Mutational analysis of an antibody Fv against a bAvd-like protein

The target is a bacterial bAvd-like domain-containing protein.

Target sequence: MNYQRLPIWQQANRLLFELEISVKQFSRYHKYSVGLELRQTVLRLCKAIHRAFTRKNSKIKCIQHVVELIDDLKFQLQLTKELKAFKNFAQYEQLAELVVSLGKQAGGWFKQAKAEVNKVKLSVNLN

Starting Fv, numbered sequentially along each chain: VH: QVQLQESGPGLVKPSETLSLTCTVSGFSDGPYLRHWVRQAPGKGLEWLGVIISPDFIFYNTPFTSRLTISVDTSKNQFSLKLSSVTAADTAVYYCARGSLFEGPHWGQGTLVTVSS VL: EIVLTQSPDFQSVTPKEKVTITCRASQSVDDALHWYQQKPDQSPKLLIKHATTLESGIPSRFSGSGSGTDFTLTINSLEAEDAATYYCQQNYESNRTFGQGTKLEIK

All structures and binding changes described here are computational predictions, not experimental observations.

Variant 1. VH Phe56Tyr adds a hydroxyl to a CDR-H2 ring that rests against target Lys74, Gln78, Tyr92, Ala96 and Val100. The mutation is predicted to diminish binding sharply, and the starting design remains the parent, the best design so far. No reliable binding geometry emerges, but this largely nonpolar patch may lack room for the hydroxyl or a partner to satisfy it.

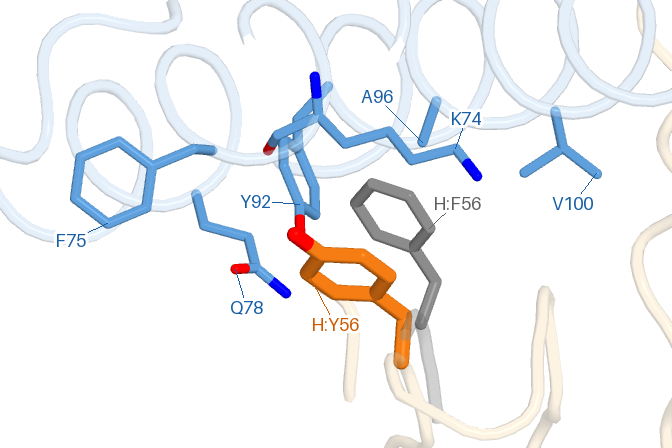
VH Phe56Tyr overlaid on the parent's pose, with the old side chain in gray, the new one in orange, and target Lys74, Phe75, Gln78, Tyr92, Ala96 and Val100 in blue. Only one of the repeated predictions is pictured each time, with dashes for its possible hydrogen bonds; the text goes by what most predictions agree on, which may be fewer bonds.

Variant 2. VL Ser94Ile enlarges a CDR-L3 residue that lies against target Phe89. It is predicted to be strongly deleterious and is discarded. The model cannot place the antibody with confidence. Although a hydrophobic side chain often suits an aromatic neighbor, the branched isoleucine probably needs more space than serine leaves.

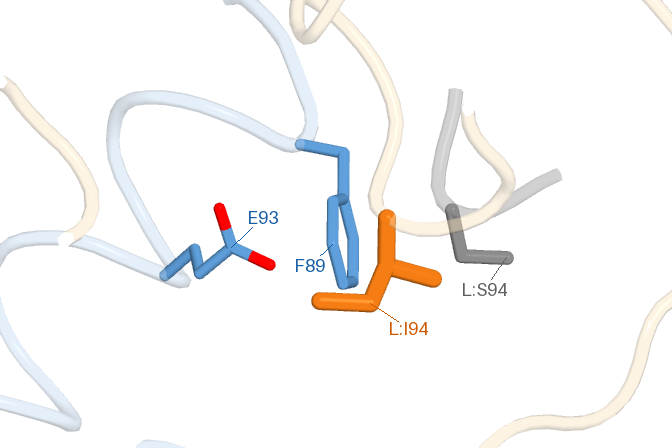
VL Ser94Ile overlaid on the parent's pose, beside target Phe89 and Glu93.

Variant 3. VH Asp29Gly removes a CDR-H1 side chain that has no persistent contact with the target. The mutation is expected to hurt badly, so the parent stands. The resulting complex is uncertain, and direct contacts do not explain the loss. Glycine may loosen the loop, or the aspartate may offer longer-range attraction to target Lys104.

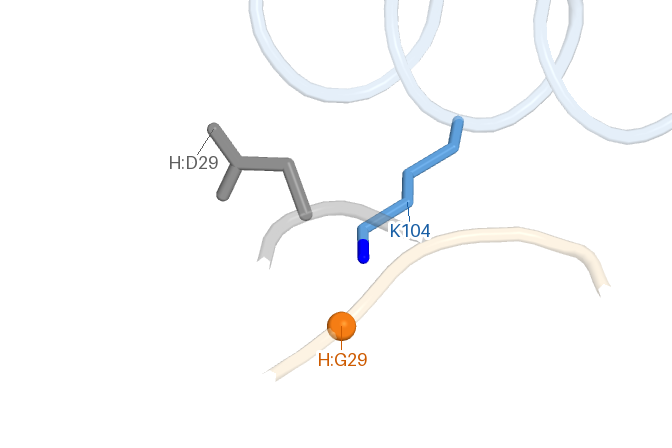
VH Asp29Gly, shown with target Lys104.

Variant 4. VL Asn91Trp alters a CDR-L3 residue whose backbone hydrogen-bonds to the backbone of target Ala90. The variant is far inferior by the score and is set aside. It has no dependable pose. A bond between backbones requires close approach, which the bulky indole plausibly prevents.

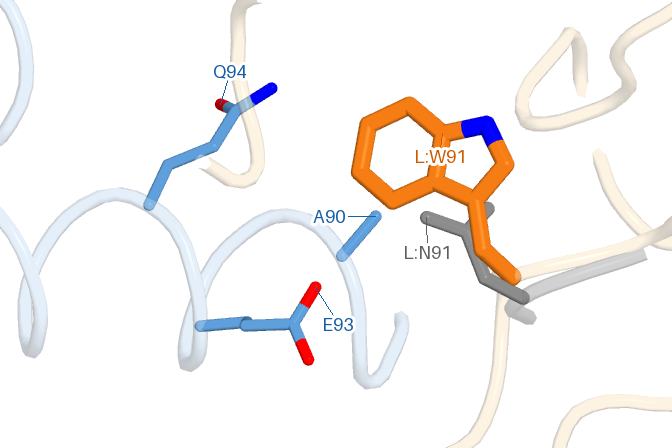
VL Asn91Trp overlaid on the parent's pose, near target Ala90, Glu93 and Gln94.

Variant 5. VH Gly98Ala adds a methyl group in CDR-H3, where the glycine just grazes target Glu97. It is predicted to be neutral, and the parent is retained. The alanine makes no lasting contact. VH Tyr32 loses its hold on target Glu97 and Ser101, while VH Pro31 settles against target Val100 and Ser101 and VH Leu100 against target Glu97. These gains and losses may roughly cancel.

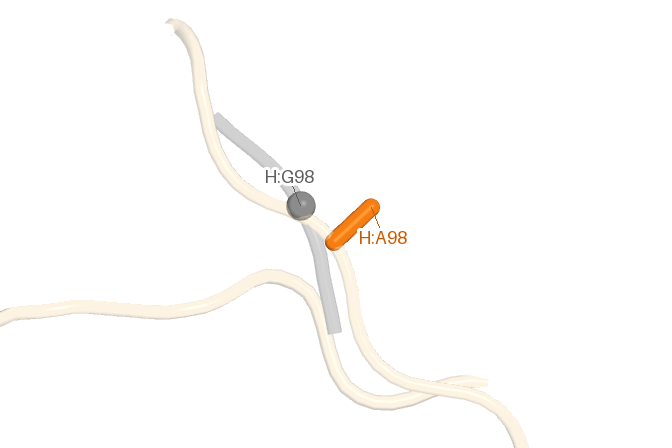
VH Gly98Ala, with no target residue near enough to be drawn.

Variant 6. VH Leu100Ile moves the branch point of a CDR-H3 side chain that lightly brushes target Gln94 and Glu97. The mutation is predicted to boost binding, and this variant becomes the parent. Isoleucine only skims target Gln94, so the contacts do not account for the gain. Branching nearer the backbone may steady the loop in a useful conformation.

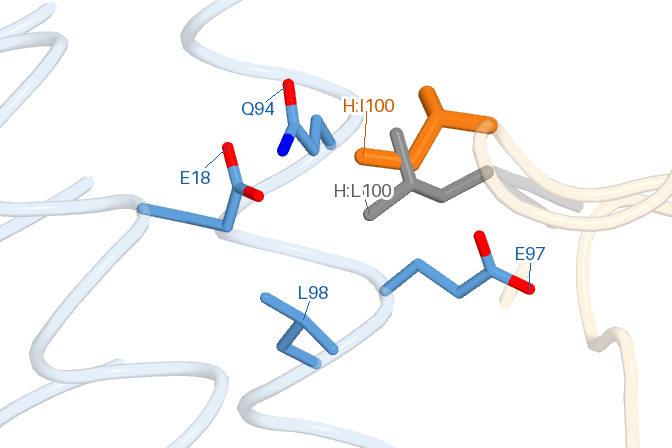
VH Leu100Ile among target Glu18, Gln94, Glu97 and Leu98.

Variant 7. VL Glu93Phe puts an aromatic ring in place of a CDR-L3 carboxylate, at a position in marginal contact with target Phe89. Binding is predicted to diminish greatly, and the glutamate stays. With no trustworthy structure for the complex, the cause is unclear. The ring might disturb the loop that presents the neighboring contact residues VL Asn91, Tyr92 and Ser94.

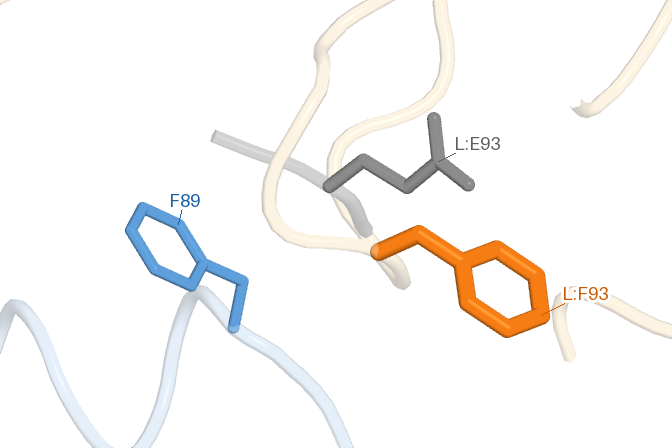
VL Glu93Phe next to target Phe89.

Variant 8. VH Arg34Phe removes a positive charge in CDR-H1 that sits close to another on target Lys104. It is predicted to be deleterious and is not kept. The phenylalanine finds no stable partner on the target. VH Tyr32 loses its contacts with target Glu97 and Ser101, while VH Ser99 and Ile100 gain backbone hydrogen bonds to target Glu97 and VH Phe101 gains packing against target Leu98. The arginine's role in organizing the loops may outweigh any repulsion it causes.

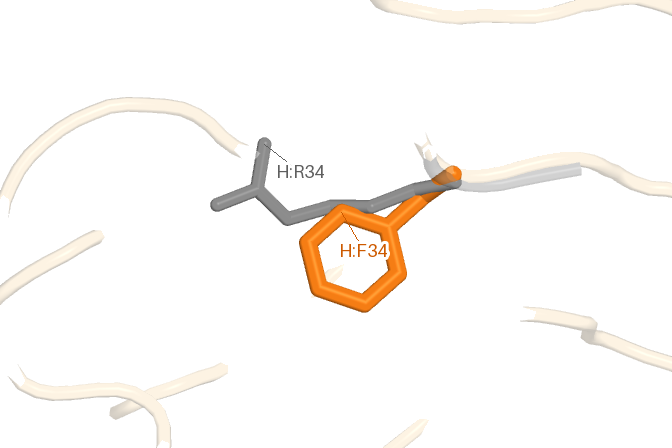
VH Arg34Phe, with the parent overlaid on the variant's pose and no target residue in drawing range.

Variant 9. VH Gly98Lys places a long, positive side chain at the CDR-H3 position that grazes target Glu97. The variant is expected to hurt binding severely, and glycine is retained. No convincing pose is found, despite the opposite charges. Since alanine is tolerated here, the likely problem is fitting so large and charged a group into the base of the loop.

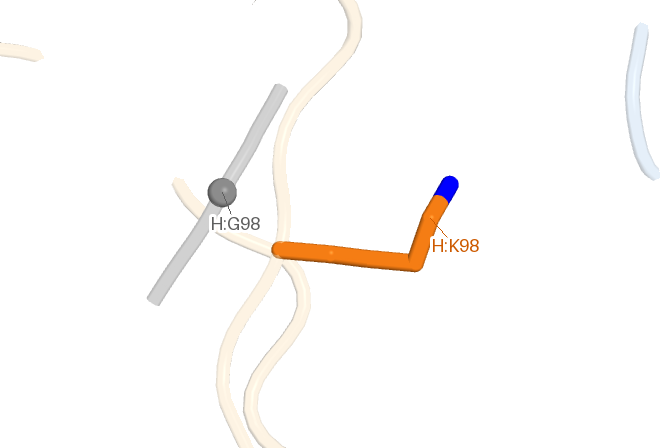
VH Gly98Lys, with no target residue close enough to appear.

Variant 10. VH Leu33Asn introduces an amide in CDR-H1, where leucine leans on target Glu93 and Glu97. The variant is level with the parent by the score and does not replace it. Asparagine keeps the packing with target Glu97 and adds a hydrogen bond to it, but gives up target Glu93. VH Tyr32 disengages from target Glu97 and Ser101, while VH Pro31 and Ile100 gain contacts. The net effect appears to be an even trade.

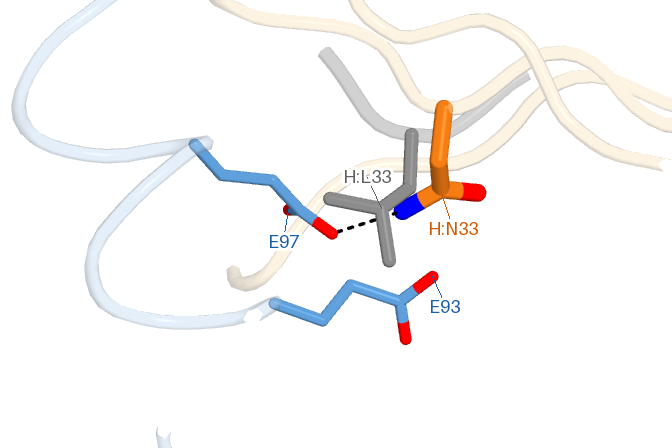
VH Leu33Asn with target Glu93 and Glu97.

Variant 11. VH Phe56Ile substitutes a smaller aliphatic side chain for the ring lying against target Lys74, Gln78, Tyr92, Ala96 and Val100. It is predicted to be beneficial and joins VH Leu100Ile in the parent. Isoleucine touches this patch only lightly, but VH Tyr32 now reaches target Val100 and VH Phe58 reaches target Lys81. Together with the tyrosine result, this suggests that less bulk here lets the surrounding residues seat better.

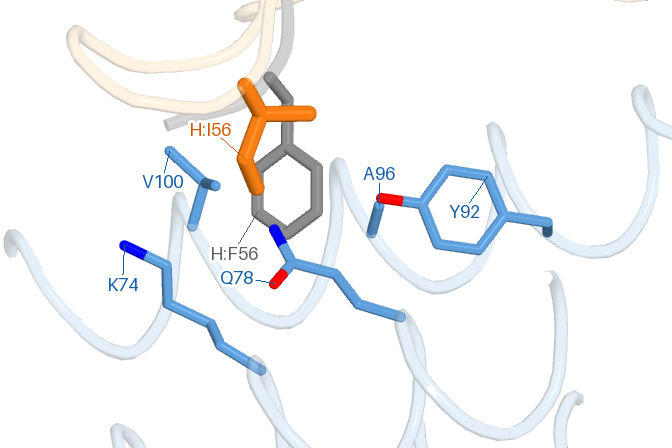
VH Phe56Ile facing target Lys74, Gln78, Tyr92, Ala96 and Val100.

Variant 12. VH Leu33Gln brings a longer amide to the position where leucine contacts target Glu93 and Glu97. The mutation is predicted to diminish binding, so leucine remains. Glutamine lies against target Glu93 and hydrogen-bonds to target Glu97. VH Asp29 gains a salt bridge with target Lys104 and VH Pro31 gains packing, but VH Tyr32 loses target Glu97 and Val100. Because the neutral asparagine variant also displaces VH Tyr32, that shift is an incomplete explanation, and glutamine's extra length may carry its own cost.

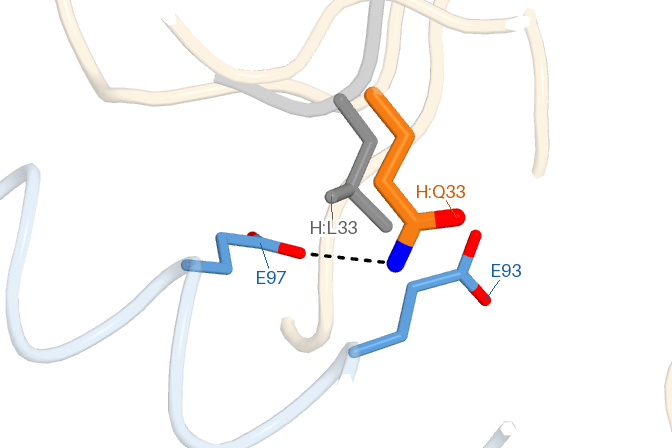
VH Leu33Gln beside target Glu93 and Glu97.

Variant 13. VH Ile52Asp puts a carboxylate in CDR-H2, where isoleucine covers target Ala96, Glu97 and Val100. It is predicted to be highly deleterious and is dropped. The model settles on no clear binding mode. Aspartate would presumably forfeit the hydrophobic packing while burying a negative charge beside that of target Glu97.

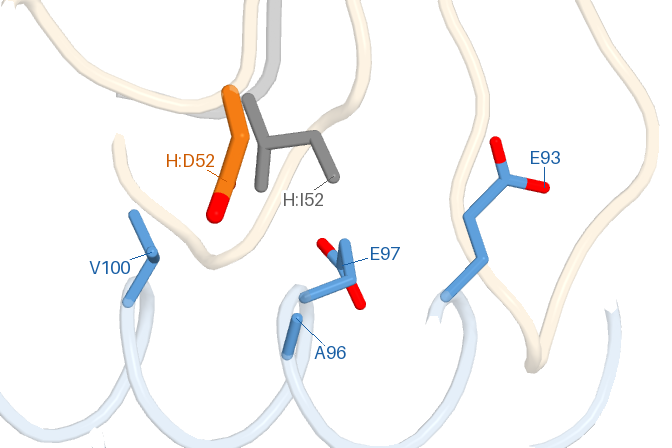
VH Ile52Asp overlaid on the parent's pose, with target Glu93, Ala96, Glu97 and Val100.

Variant 14. VH Phe101Asp puts a carboxylate in CDR-H3, where the ring rests on target Arg14 and Leu98. The mutation is expected to help and is carried into the parent. Aspartate forms a salt bridge with target Arg14, and VH Ile100 now packs against the same arginine. A complementary charge probably suits this basic residue better than a ring does, and the smaller side chain may make room for its neighbor.

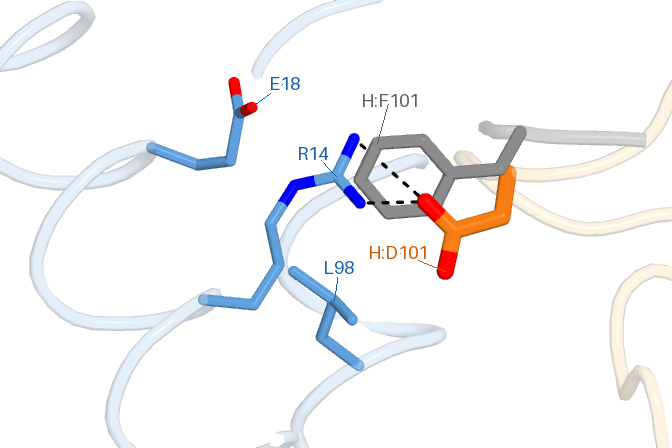
VH Phe101Asp near target Arg14, Glu18 and Leu98.

Variant 15. VH Ile56Phe restores the original ring in place of an isoleucine that now packs against target Lys74. The variant is inferior by the score, and isoleucine is kept. Phenylalanine contacts target Lys74, Tyr92, Ala96 and Val100, and VH Ile52 gains contact with target Glu97. However, VH Phe58 loses target Lys81 and VH Ile100 loses target Glu18. Broader packing at one position seems to come at the expense of the fit elsewhere.

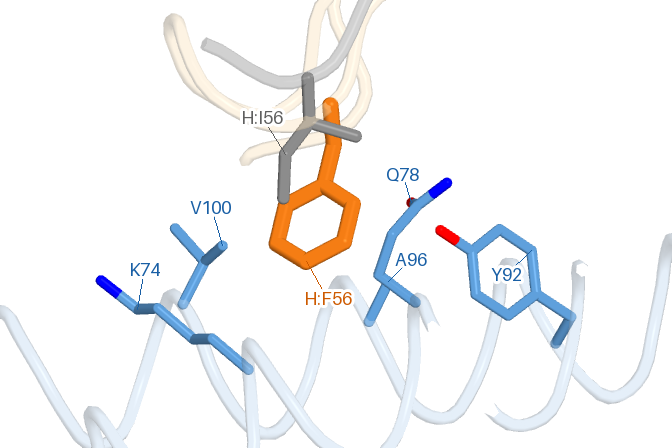
VH Ile56Phe with target Lys74, Gln78, Tyr92, Ala96 and Val100.

Variant 16. VL Ala32Val enlarges a CDR-L1 residue that scarcely reaches target Asn88 and Ala90. It is predicted to boost binding and is adopted. Valine packs against target Asn88, although the hydrogen bond from VL His50 to target Gln94 is lost. The added methyl groups likely fill a small gap, with enough benefit to offset that loss.

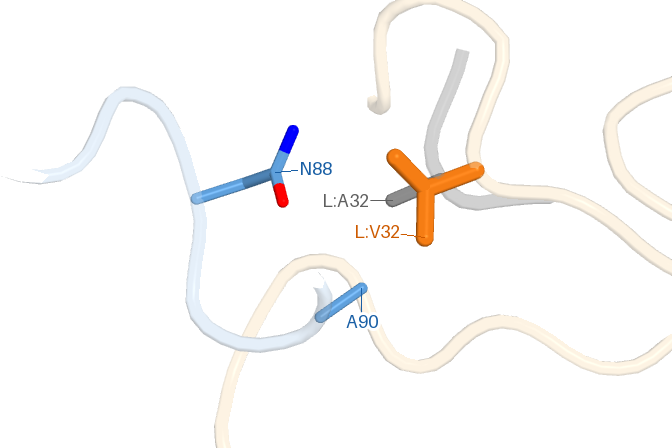
VL Ala32Val beside target Asn88 and Ala90.

The best design overall is variant 16, which carries VH Phe56Ile + VH Leu100Ile + VH Phe101Asp + VL Ala32Val. It is predicted to bind far better than the starting Fv, and its interface is modelled with confidence.

Final sequence: VH: QVQLQESGPGLVKPSETLSLTCTVSGFSDGPYLRHWVRQAPGKGLEWLGVIISPDIIFYNTPFTSRLTISVDTSKNQFSLKLSSVTAADTAVYYCARGSIDEGPHWGQGTLVTVSS VL: EIVLTQSPDFQSVTPKEKVTITCRASQSVDDVLHWYQQKPDQSPKLLIKHATTLESGIPSRFSGSGSGTDFTLTINSLEAEDAATYYCQQNYESNRTFGQGTKLEIK

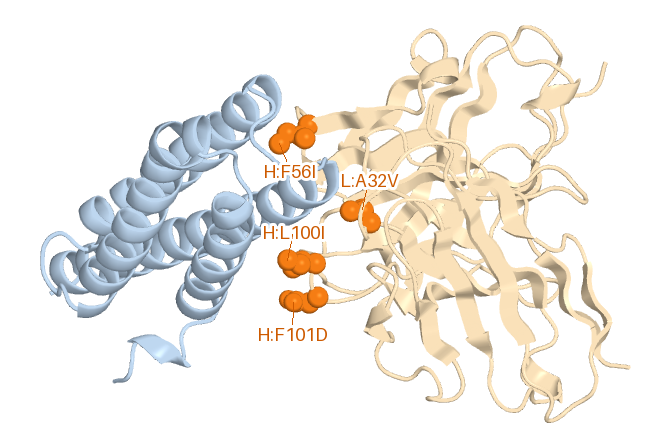
The whole final complex, with the target in pale blue, the Fv in pale orange, and side chains that differ from the start as orange spheres.

The predictions favor a binder that covers the helical surface around target Ala96, Glu97 and Val100 with hydrophobic side chains. VH Ile52 and Leu33 supply this packing, along with VH Tyr32, which also makes a backbone hydrogen bond to target Glu97. Nearby, the aromatic VH Phe58 lies against target Lys81, Phe89 and Tyr92. Compact, β-branched side chains are preferred at three positions: isoleucine at VH 56 and VH 100, and valine at VL 32.

Around this packing, the favored design pairs opposite charges: VH Asp55 with target Lys74, VH Asp101 with target Arg14, and VL Arg96 with target Glu93. CDR-L3 approaches closely, with VL Asn91 and Tyr92 bonding backbone to backbone with target Ala90 and Phe89, and the small VL Ser94 alongside.

The predictions argue against aromatic rings at VH 56, a negative charge at VH 52, a long charged residue at VH 98, and bulky hydrophobic replacements at VL 91, 93 and 94. Amides at VH 33 bring no predicted advantage. They also favor keeping VH Asp29 and Arg34, which appear to matter despite having little direct contact with the target.